# Mutating an antibody Fv against Alsin

The target is human Alsin (ALS2): GYIASLHELATTERRFYSKLSDIKSQILRPLLSLENLGTTTTVQLLQEVASRFSKLCYLIGQHGASLSSFLHGVKEARSLVILKHSSLFLDSYTEYCTSITNFLVMGGFQLLAKPAIDFLNKNQELLQDLSEVNDENTQLMEILNTLFFLPIRRLHNYAKVLLKLATCFEVASPEYQKLQDSSSCYECLALHLGRK

The starting Fv, with heavy and light chains each numbered sequentially: VH: EVQLVESGAEVKKPGSSVKVSCKASGGTFSDYAISWVRQAPGQGPEWMGGIIPIFDTAKYAPKFQGRVTITADDFAGTVYMELSSLRSEDTAMYYCARESYWGDYFDYWGKGTTVTVSS VL: QSVLTQPPSVSAAPGQKVTISCSGSSSNIGNNYVSWYQQLPGTAPKLLIYDNNKRPSGIPDRFSGSKSGTSATLGITGLQTGDEANYYCGTWDSSLSAGYVFGGGTKLTVL

Computed backbone of the complex, before any changes:
């Protein structure tokens, strides 16, 4: 029902935030602190990825923290940030996906300097754990690609939860229409970004 | 470029309240943490609290808990700070500042507005 | 008294170098990233250094930052008269649930 769907959103958002927060603090910030990362172009592209990743991480964390008001009945579903401010969330995901795509198309992690590659190799076990790659023989570069595309998969989950919430309202209601429309927007974006 | 503008200077009597506003232009505002920082004459800055307008959640420094209320109009791009039970030591310059997504720092500051508390 | 301790003033001639220290504790400088702010006379503070030692766009490389243990240092080389300002360190403090803390400031005089 309604509360179960909100609880699912809150639980999964907190879990997803924890993963993104760990990627930022344990991988991105230490990596970008190295003195020799690579060419100017490669570093600039990676910095853009980190900036957009950090924005997503921040918004997701705050969204997760905000959901207690909905679980306690203080706020109504129409005030959910992923619904009320869906364009900001969708734009943030699009900006992030553009940044990681640009970085990877230009050569990605393989073009980083040796100190950066060494850092990533030393952390391969952590990277594999965070990426949830099951095959222990998976190469570092594939692990990194999987890890940095995890945020796109979250869009599909938003679409599913919004659709579950919609079923808690009458089909003719304004609430149903807004939830259904928003679910469709998140799903459409997820499919669009997934083709890349 | 982001520009933050506080409302005009205020002169208030002890025991009263003041409400100042902060508007942003030239960038996104509603999805950032916007803080209020004050600076008494001859002293360093002091963080009072902040809010993220789209989430409508405010956080306050312990020193100001109970006297300060920070609110936002997320579509108007305006953040408000109300300080109650004013005392002479509340005389200060009050700034709004935007917190960076990357780290724990303020990358943009308003020009500040003076609140003077005198009897 | 400020949670973060800075010398109240420093001075030097144009072209010389100075350092400004900022002392804190494990709950702030020790476990968190340090930023520095420049406040020119009559103006708002401006971000000068973030993440201990990184410069925002537009800040010349004669400004530098470092951190060791529970202390941070701002370095300024090639001093110019326009550098005359108050300088503040800042960081989060987790011990108080208090949020952001600033140093008391250091007034730099360029003679």

The structures and binding outcomes here are all predictions, with no experimental measurements behind them.

1. Swap in light N31D and S94D, and the Fv ends up a slightly weaker predicted binder. Light Asn31 in CDR-L1 and light Ser94 in CDR-L3 make no stable contact with Alsin, and neither do the aspartates replacing them. The added negative charges find no partner, and the contacts don't explain the dip. The starting design remains the current lead.

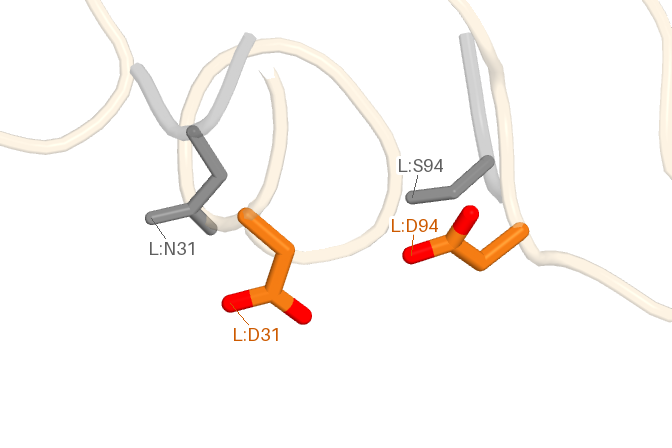
Light N31D and S94D, with old side chains gray and new ones orange; target residues, blue in close-ups, are too distant to appear here. The close-ups each come from a single predicted structure, whose polar contacts are dashed; the text counts only contacts that most of the models share.

2. Set against the current lead, light N31D with A98E is predicted to bind slightly worse. In CDR-L3, a long acidic side chain replaces the small light Ala98, but both mutated positions stay off the target before and after. Neither mutation is kept.

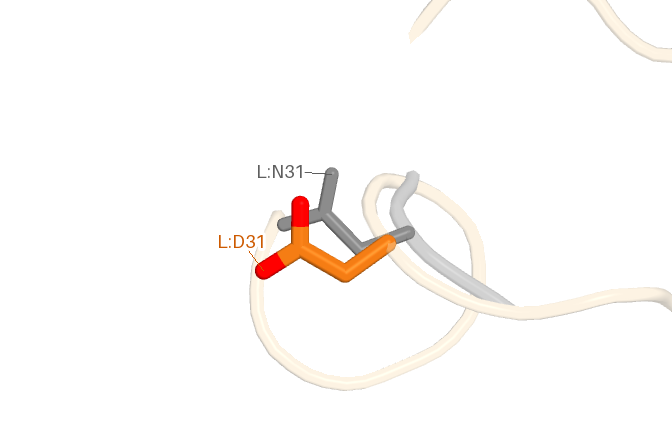
Light N31D, with no target residue near enough to draw.

3. Let's talk about heavy D31E with light N53K: the pair hurts predicted binding. In CDR-H1, heavy Glu31 keeps the aspartate's salt bridge to target Lys55 and also packs against it. In CDR-L2, light Lys53 hydrogen-bonds to the backbone of target Ser33, where asparagine had no lasting contact. Heavy Tyr32 and Tyr101 gain contacts with target Lys55 and Ser51, respectively. However, heavy Ile54 leaves target Leu88 and heavy Tyr101 leaves target Tyr58. That lost packing may outweigh the gains, and the pair is dropped.

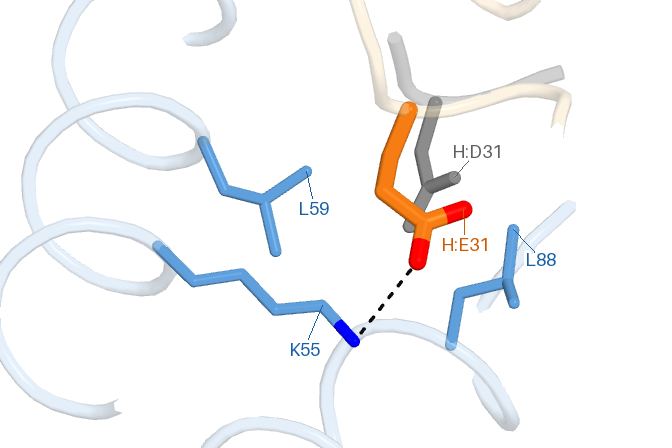
Heavy D31E beside target Lys55, Leu59 and Leu88.

4. Basically, heavy K59E with light N31D pushes predicted binding downward. The heavy mutation reverses a charge in CDR-H2, yet neither position engages Alsin in either form, so the contacts offer no explanation. The current lead stands.

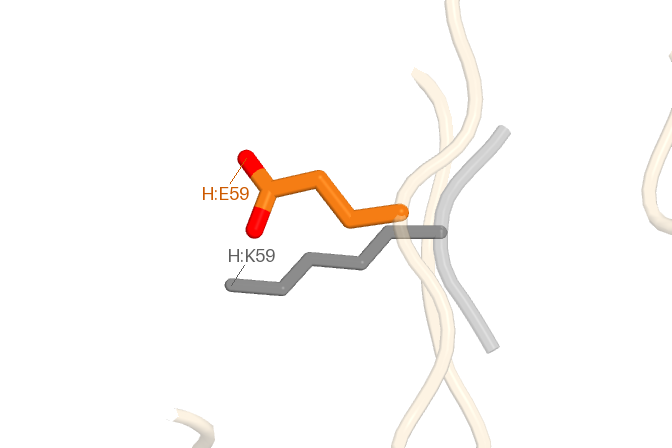
Heavy K59E, with no target residue within drawing range.

5. The variant with heavy F106M, heavy Y108V and light N31D shows essentially unchanged predicted binding. Two CDR-H3 aromatics give way to smaller hydrophobic side chains, and none of the three positions holds a target contact before or after. Heavy Ile54 slips off target Leu88 at no evident net cost. These mutations are not carried forward.

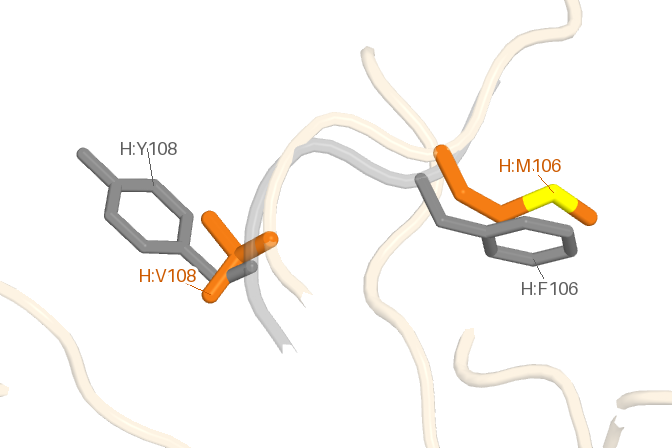
Heavy F106M and Y108V, with no target residue close enough to show.

6. Swap in heavy S30R, and the Fv ends up a stronger predicted binder. Heavy Ser30 in CDR-H1 has no stable contact, whereas arginine hydrogen-bonds to target His85 and lies against target Leu88. Its length likely suits this spot, offering a hydrocarbon stem to the leucine and a polar tip to the histidine. As the only mutation, it earns the credit and joins the current lead.

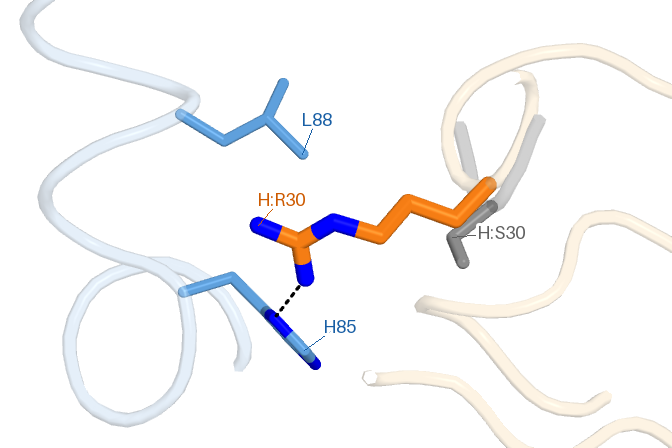
Heavy S30R with target His85 and Leu88.

7. Compared with the current lead, heavy R30S and G50R plus light N31D are predicted to bind far worse. Returning to serine gives up the contacts with target His85 and Leu88. In CDR-H2, bulky heavy Arg50 replaces a noncontacting glycine and only grazes target Tyr58 and Gln62. Heavy Ile54 also loses target Val81, and framework heavy Asp74 loses its salt bridge to target Lys84. Crowding by the new arginine may compound the reversion, and the set is discarded.

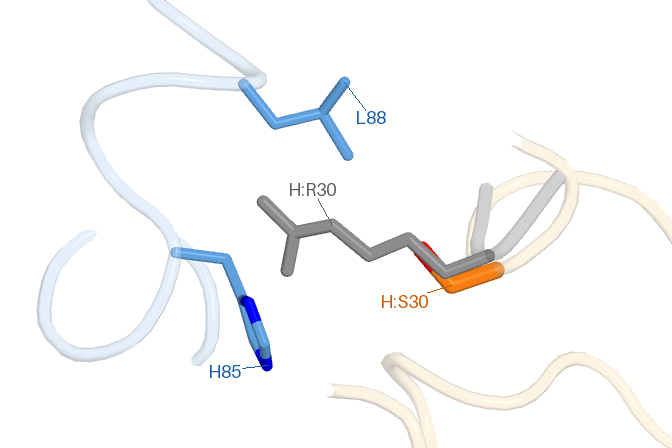
Heavy R30S near target His85 and Leu88.

8. Consider heavy R30S and K59R with light N31D: together they hurt predicted binding. Heavy position 59 and light position 31 stay out of contact, while heavy Ser30 again forfeits target His85 and Leu88. Packing also disappears between heavy Ile54 and target Leu88, and between heavy Phe75 and target His85. A looser hold on this patch is the likely cause, and heavy Arg30 stays in the current lead.

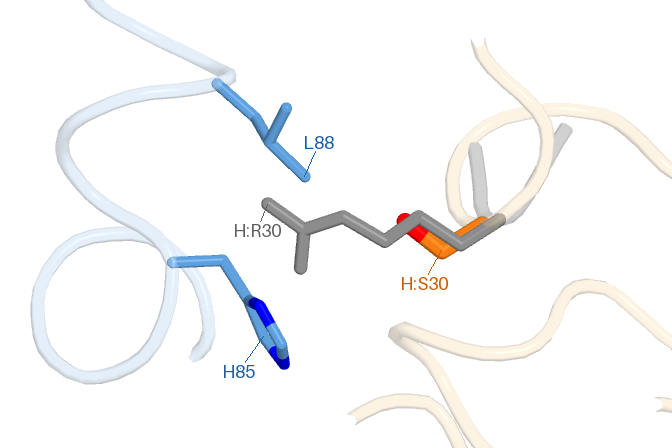
Heavy R30S, shown with target His85 and Leu88.

9. In short, heavy T57S with G103E pushes predicted binding sharply downward. Heavy position 57 in CDR-H2 makes no stable contact either way. In CDR-H3, heavy Gly103 only brushes target Lys24 and Arg29, while glutamate rests against target Tyr58. Heavy Trp102 gains target Ser54, and heavy Asp104 forms a salt bridge with target Arg29. Meanwhile, heavy Arg30, Ile54 and Asp74 lose packing against target Leu88, Val81 and His85, respectively. The Fv may be shifting to accommodate the glutamate at that patch's expense. Both mutations are dropped.

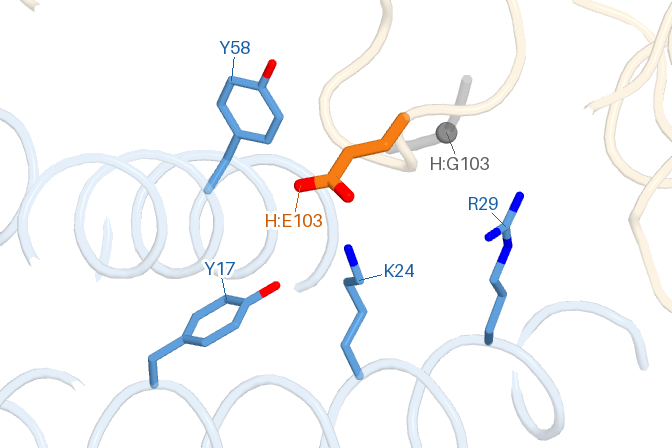
Heavy G103E among target Tyr17, Lys24, Arg29 and Tyr58.

10. The light N53K and K54R variant shows slightly better predicted binding. In CDR-L2, light Lys53 packs against target Ser33 and hydrogen-bonds to its backbone, contacts the asparagine lacks. Light position 54 trades packing against target Ser33 for target Leu32 on becoming arginine. Covering both residues plausibly helps, although heavy Ile54 loses target Val81. Both mutations enter the current lead, with their separate shares unknown.

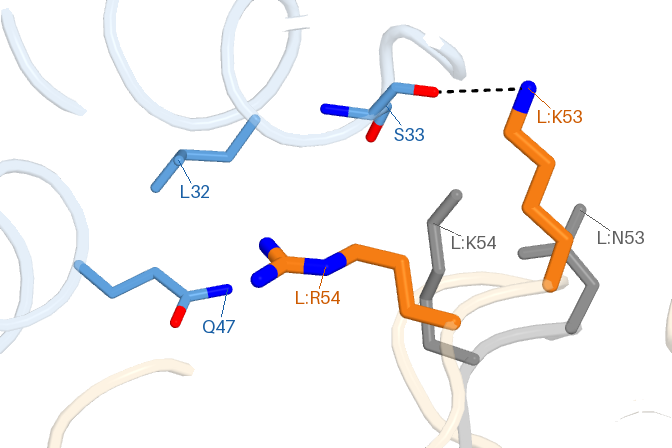
Light K54R and N53K with target Leu32, Ser33 and Gln47.

11. Swap in heavy R30S, light N31D and light K53N, and the Fv ends up a weaker predicted binder. Heavy Ser30 loses the hydrogen bond to target His85, light Asn53 merely skims target Ser33, and light position 31 still has no partner. Heavy Tyr101 exchanges packing against target Ser54 for a backbone hydrogen bond. Shortening two side chains that reached the target probably explains the decline, and the current lead is retained.

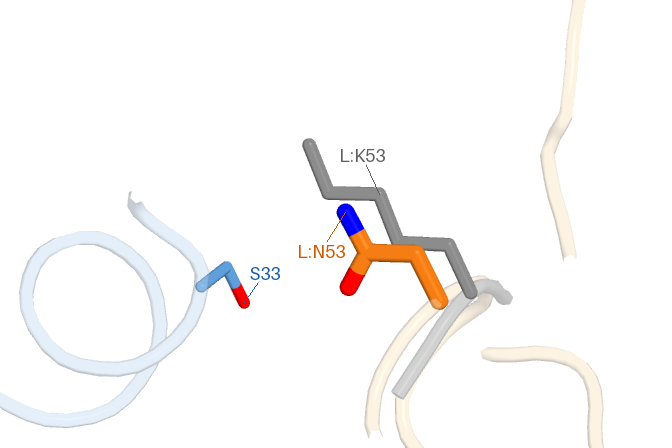
Light K53N next to target Ser33.

12. Relative to the current lead, heavy D31E, Y32W and D56G are predicted to bind slightly better. Heavy Glu31 preserves the salt bridge to target Lys55 and the contact with target Leu88, and its longer side chain adds packing against that lysine. Heavy positions 32 and 56 have no stable contact before or after, while light Arg54 gains a hydrogen bond to the backbone of target Leu32. All three are kept. Since heavy D31E also appears in the losing pair of round 3, it cannot be assumed to help alone.

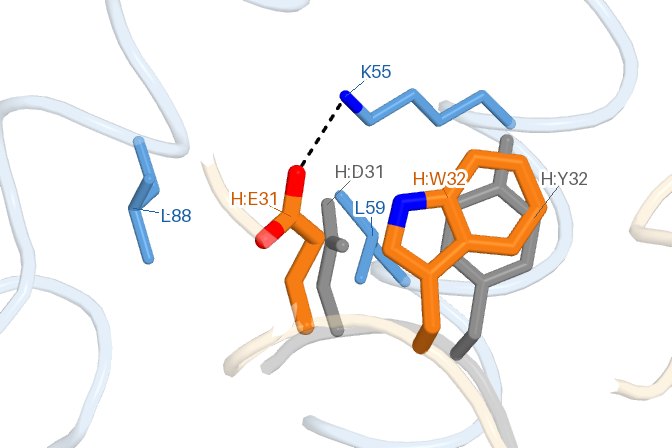
Heavy D31E and Y32W with target Lys55, Leu59 and Leu88.

13. Let's look at heavy I52Y with Y101I: the pair badly hurts predicted binding. In the current lead, heavy Ile52 in CDR-H2 sits against target Tyr58 and Gln62. Heavy Tyr101 in CDR-H3 spans target Ser54, Lys55 and Tyr58 and makes a backbone hydrogen bond with target Lys24. The variant cannot be placed reliably on Alsin, so its contacts are unknown. Adding a ring at one site and removing one at the other may spoil the fit around target Tyr58. Neither is kept.

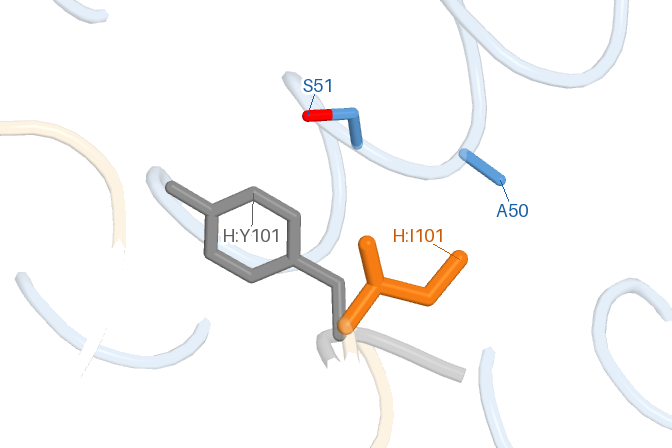
Heavy Y101I near target Ala50 and Ser51, with the old binder overlaid on the new pose.

14. Put simply, heavy W32H and G103E with light N32K nudge predicted binding slightly downward. Heavy His32 grazes target Tyr58, where tryptophan had no stable contact, and light position 32 stays off the target. Heavy Glu103 replaces glycine's glancing contacts with a salt bridge to target Lys24 and packing against target Tyr58, while heavy Asp104 pairs with target Arg29. In exchange, heavy Ala33 loses target Tyr58, and backbone hydrogen bonds vanish between heavy Trp102 and target Lys24 and between light Arg54 and target Leu32. The new salt bridges apparently fall short of repaying this, and the set is dropped.

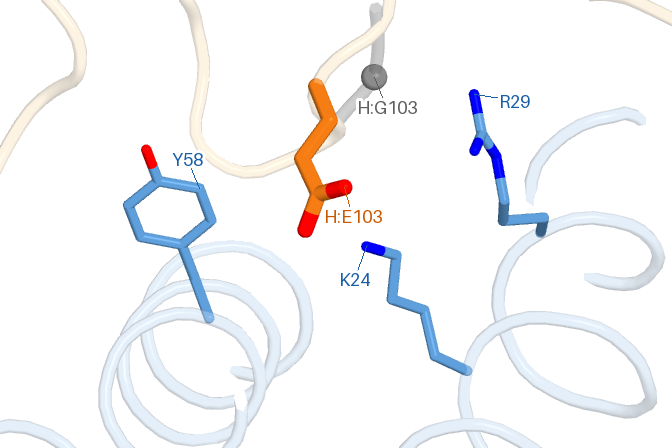
Heavy G103E with target Lys24, Arg29 and Tyr58.

15. The heavy R98K variant shows better predicted binding. At the base of CDR-H3, neither arginine nor lysine holds a target contact, and the only contact change is the loss of light Arg54's hydrogen bond to the backbone of target Leu32. The contacts don't explain the gain, though a smaller positive side chain might let the loop settle more favorably. The mutation is kept.

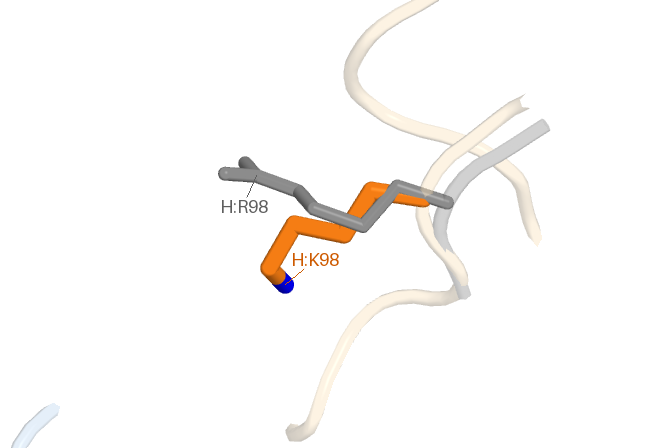
Heavy R98K, with no target residue near enough to draw.

The best design comes from round 15 and carries heavy S30R, D31E, Y32W, D56G and R98K, plus light N53K and K54R. It has a confidently modelled interface and is predicted to bind far better than the start.

Its sequence: VH: EVQLVESGAEVKKPGSSVKVSCKASGGTFREWAISWVRQAPGQGPEWMGGIIPIFGTAKYAPKFQGRVTITADDFAGTVYMELSSLRSEDTAMYYCAKESYWGDYFDYWGKGTTVTVSS VL: QSVLTQPPSVSAAPGQKVTISCSGSSSNIGNNYVSWYQQLPGTAPKLLIYDNKRRPSGIPDRFSGSKSGTSATLGITGLQTGDEANYYCGTWDSSLSAGYVFGGGTKLTVL

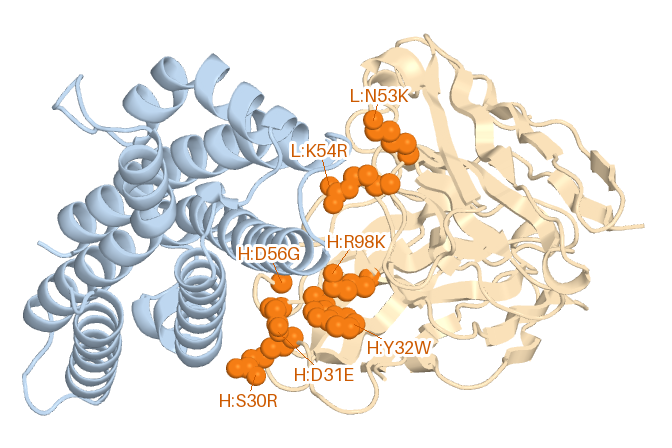
The whole final complex, with Alsin pale blue, the Fv pale orange and side chains that differ from the start as orange spheres.

So what does Alsin want from a binder? The predictions favor an aromatic and hydrophobic center. Heavy Tyr101 covers target Ser54, Lys55 and Tyr58, while heavy Trp102 lies among target Lys24, Leu28, Arg29 and Leu32. Heavy Ile52, Ile54 and Phe55 extend that surface from target Tyr58 and Gln62 to Val81 and Leu88, and framework heavy Asp74 and Phe75 meet target Lys84 and His85.

Around this center, the predictions favor polar side chains that reach a partner. The clearest case is arginine at heavy position 30, facing target His85 and Leu88. Long basic residues at light positions 53 and 54 appear to suit target Leu32, Ser33 and Glu35, the last forming a salt bridge with light Lys53 in the final model. Acids at heavy position 31 and light position 51 pair with target Lys55 and Arg29. Away from the contacts, lysine is preferred to arginine at heavy position 98.

The predictions argue against shortening heavy Arg30, replacing heavy Gly50 or Gly103 with large charged residues, changing heavy Ile52 and Tyr101 together, and adding acids that have no partner. Most of those warnings come from combined mutations, so the blame at any one position is uncertain.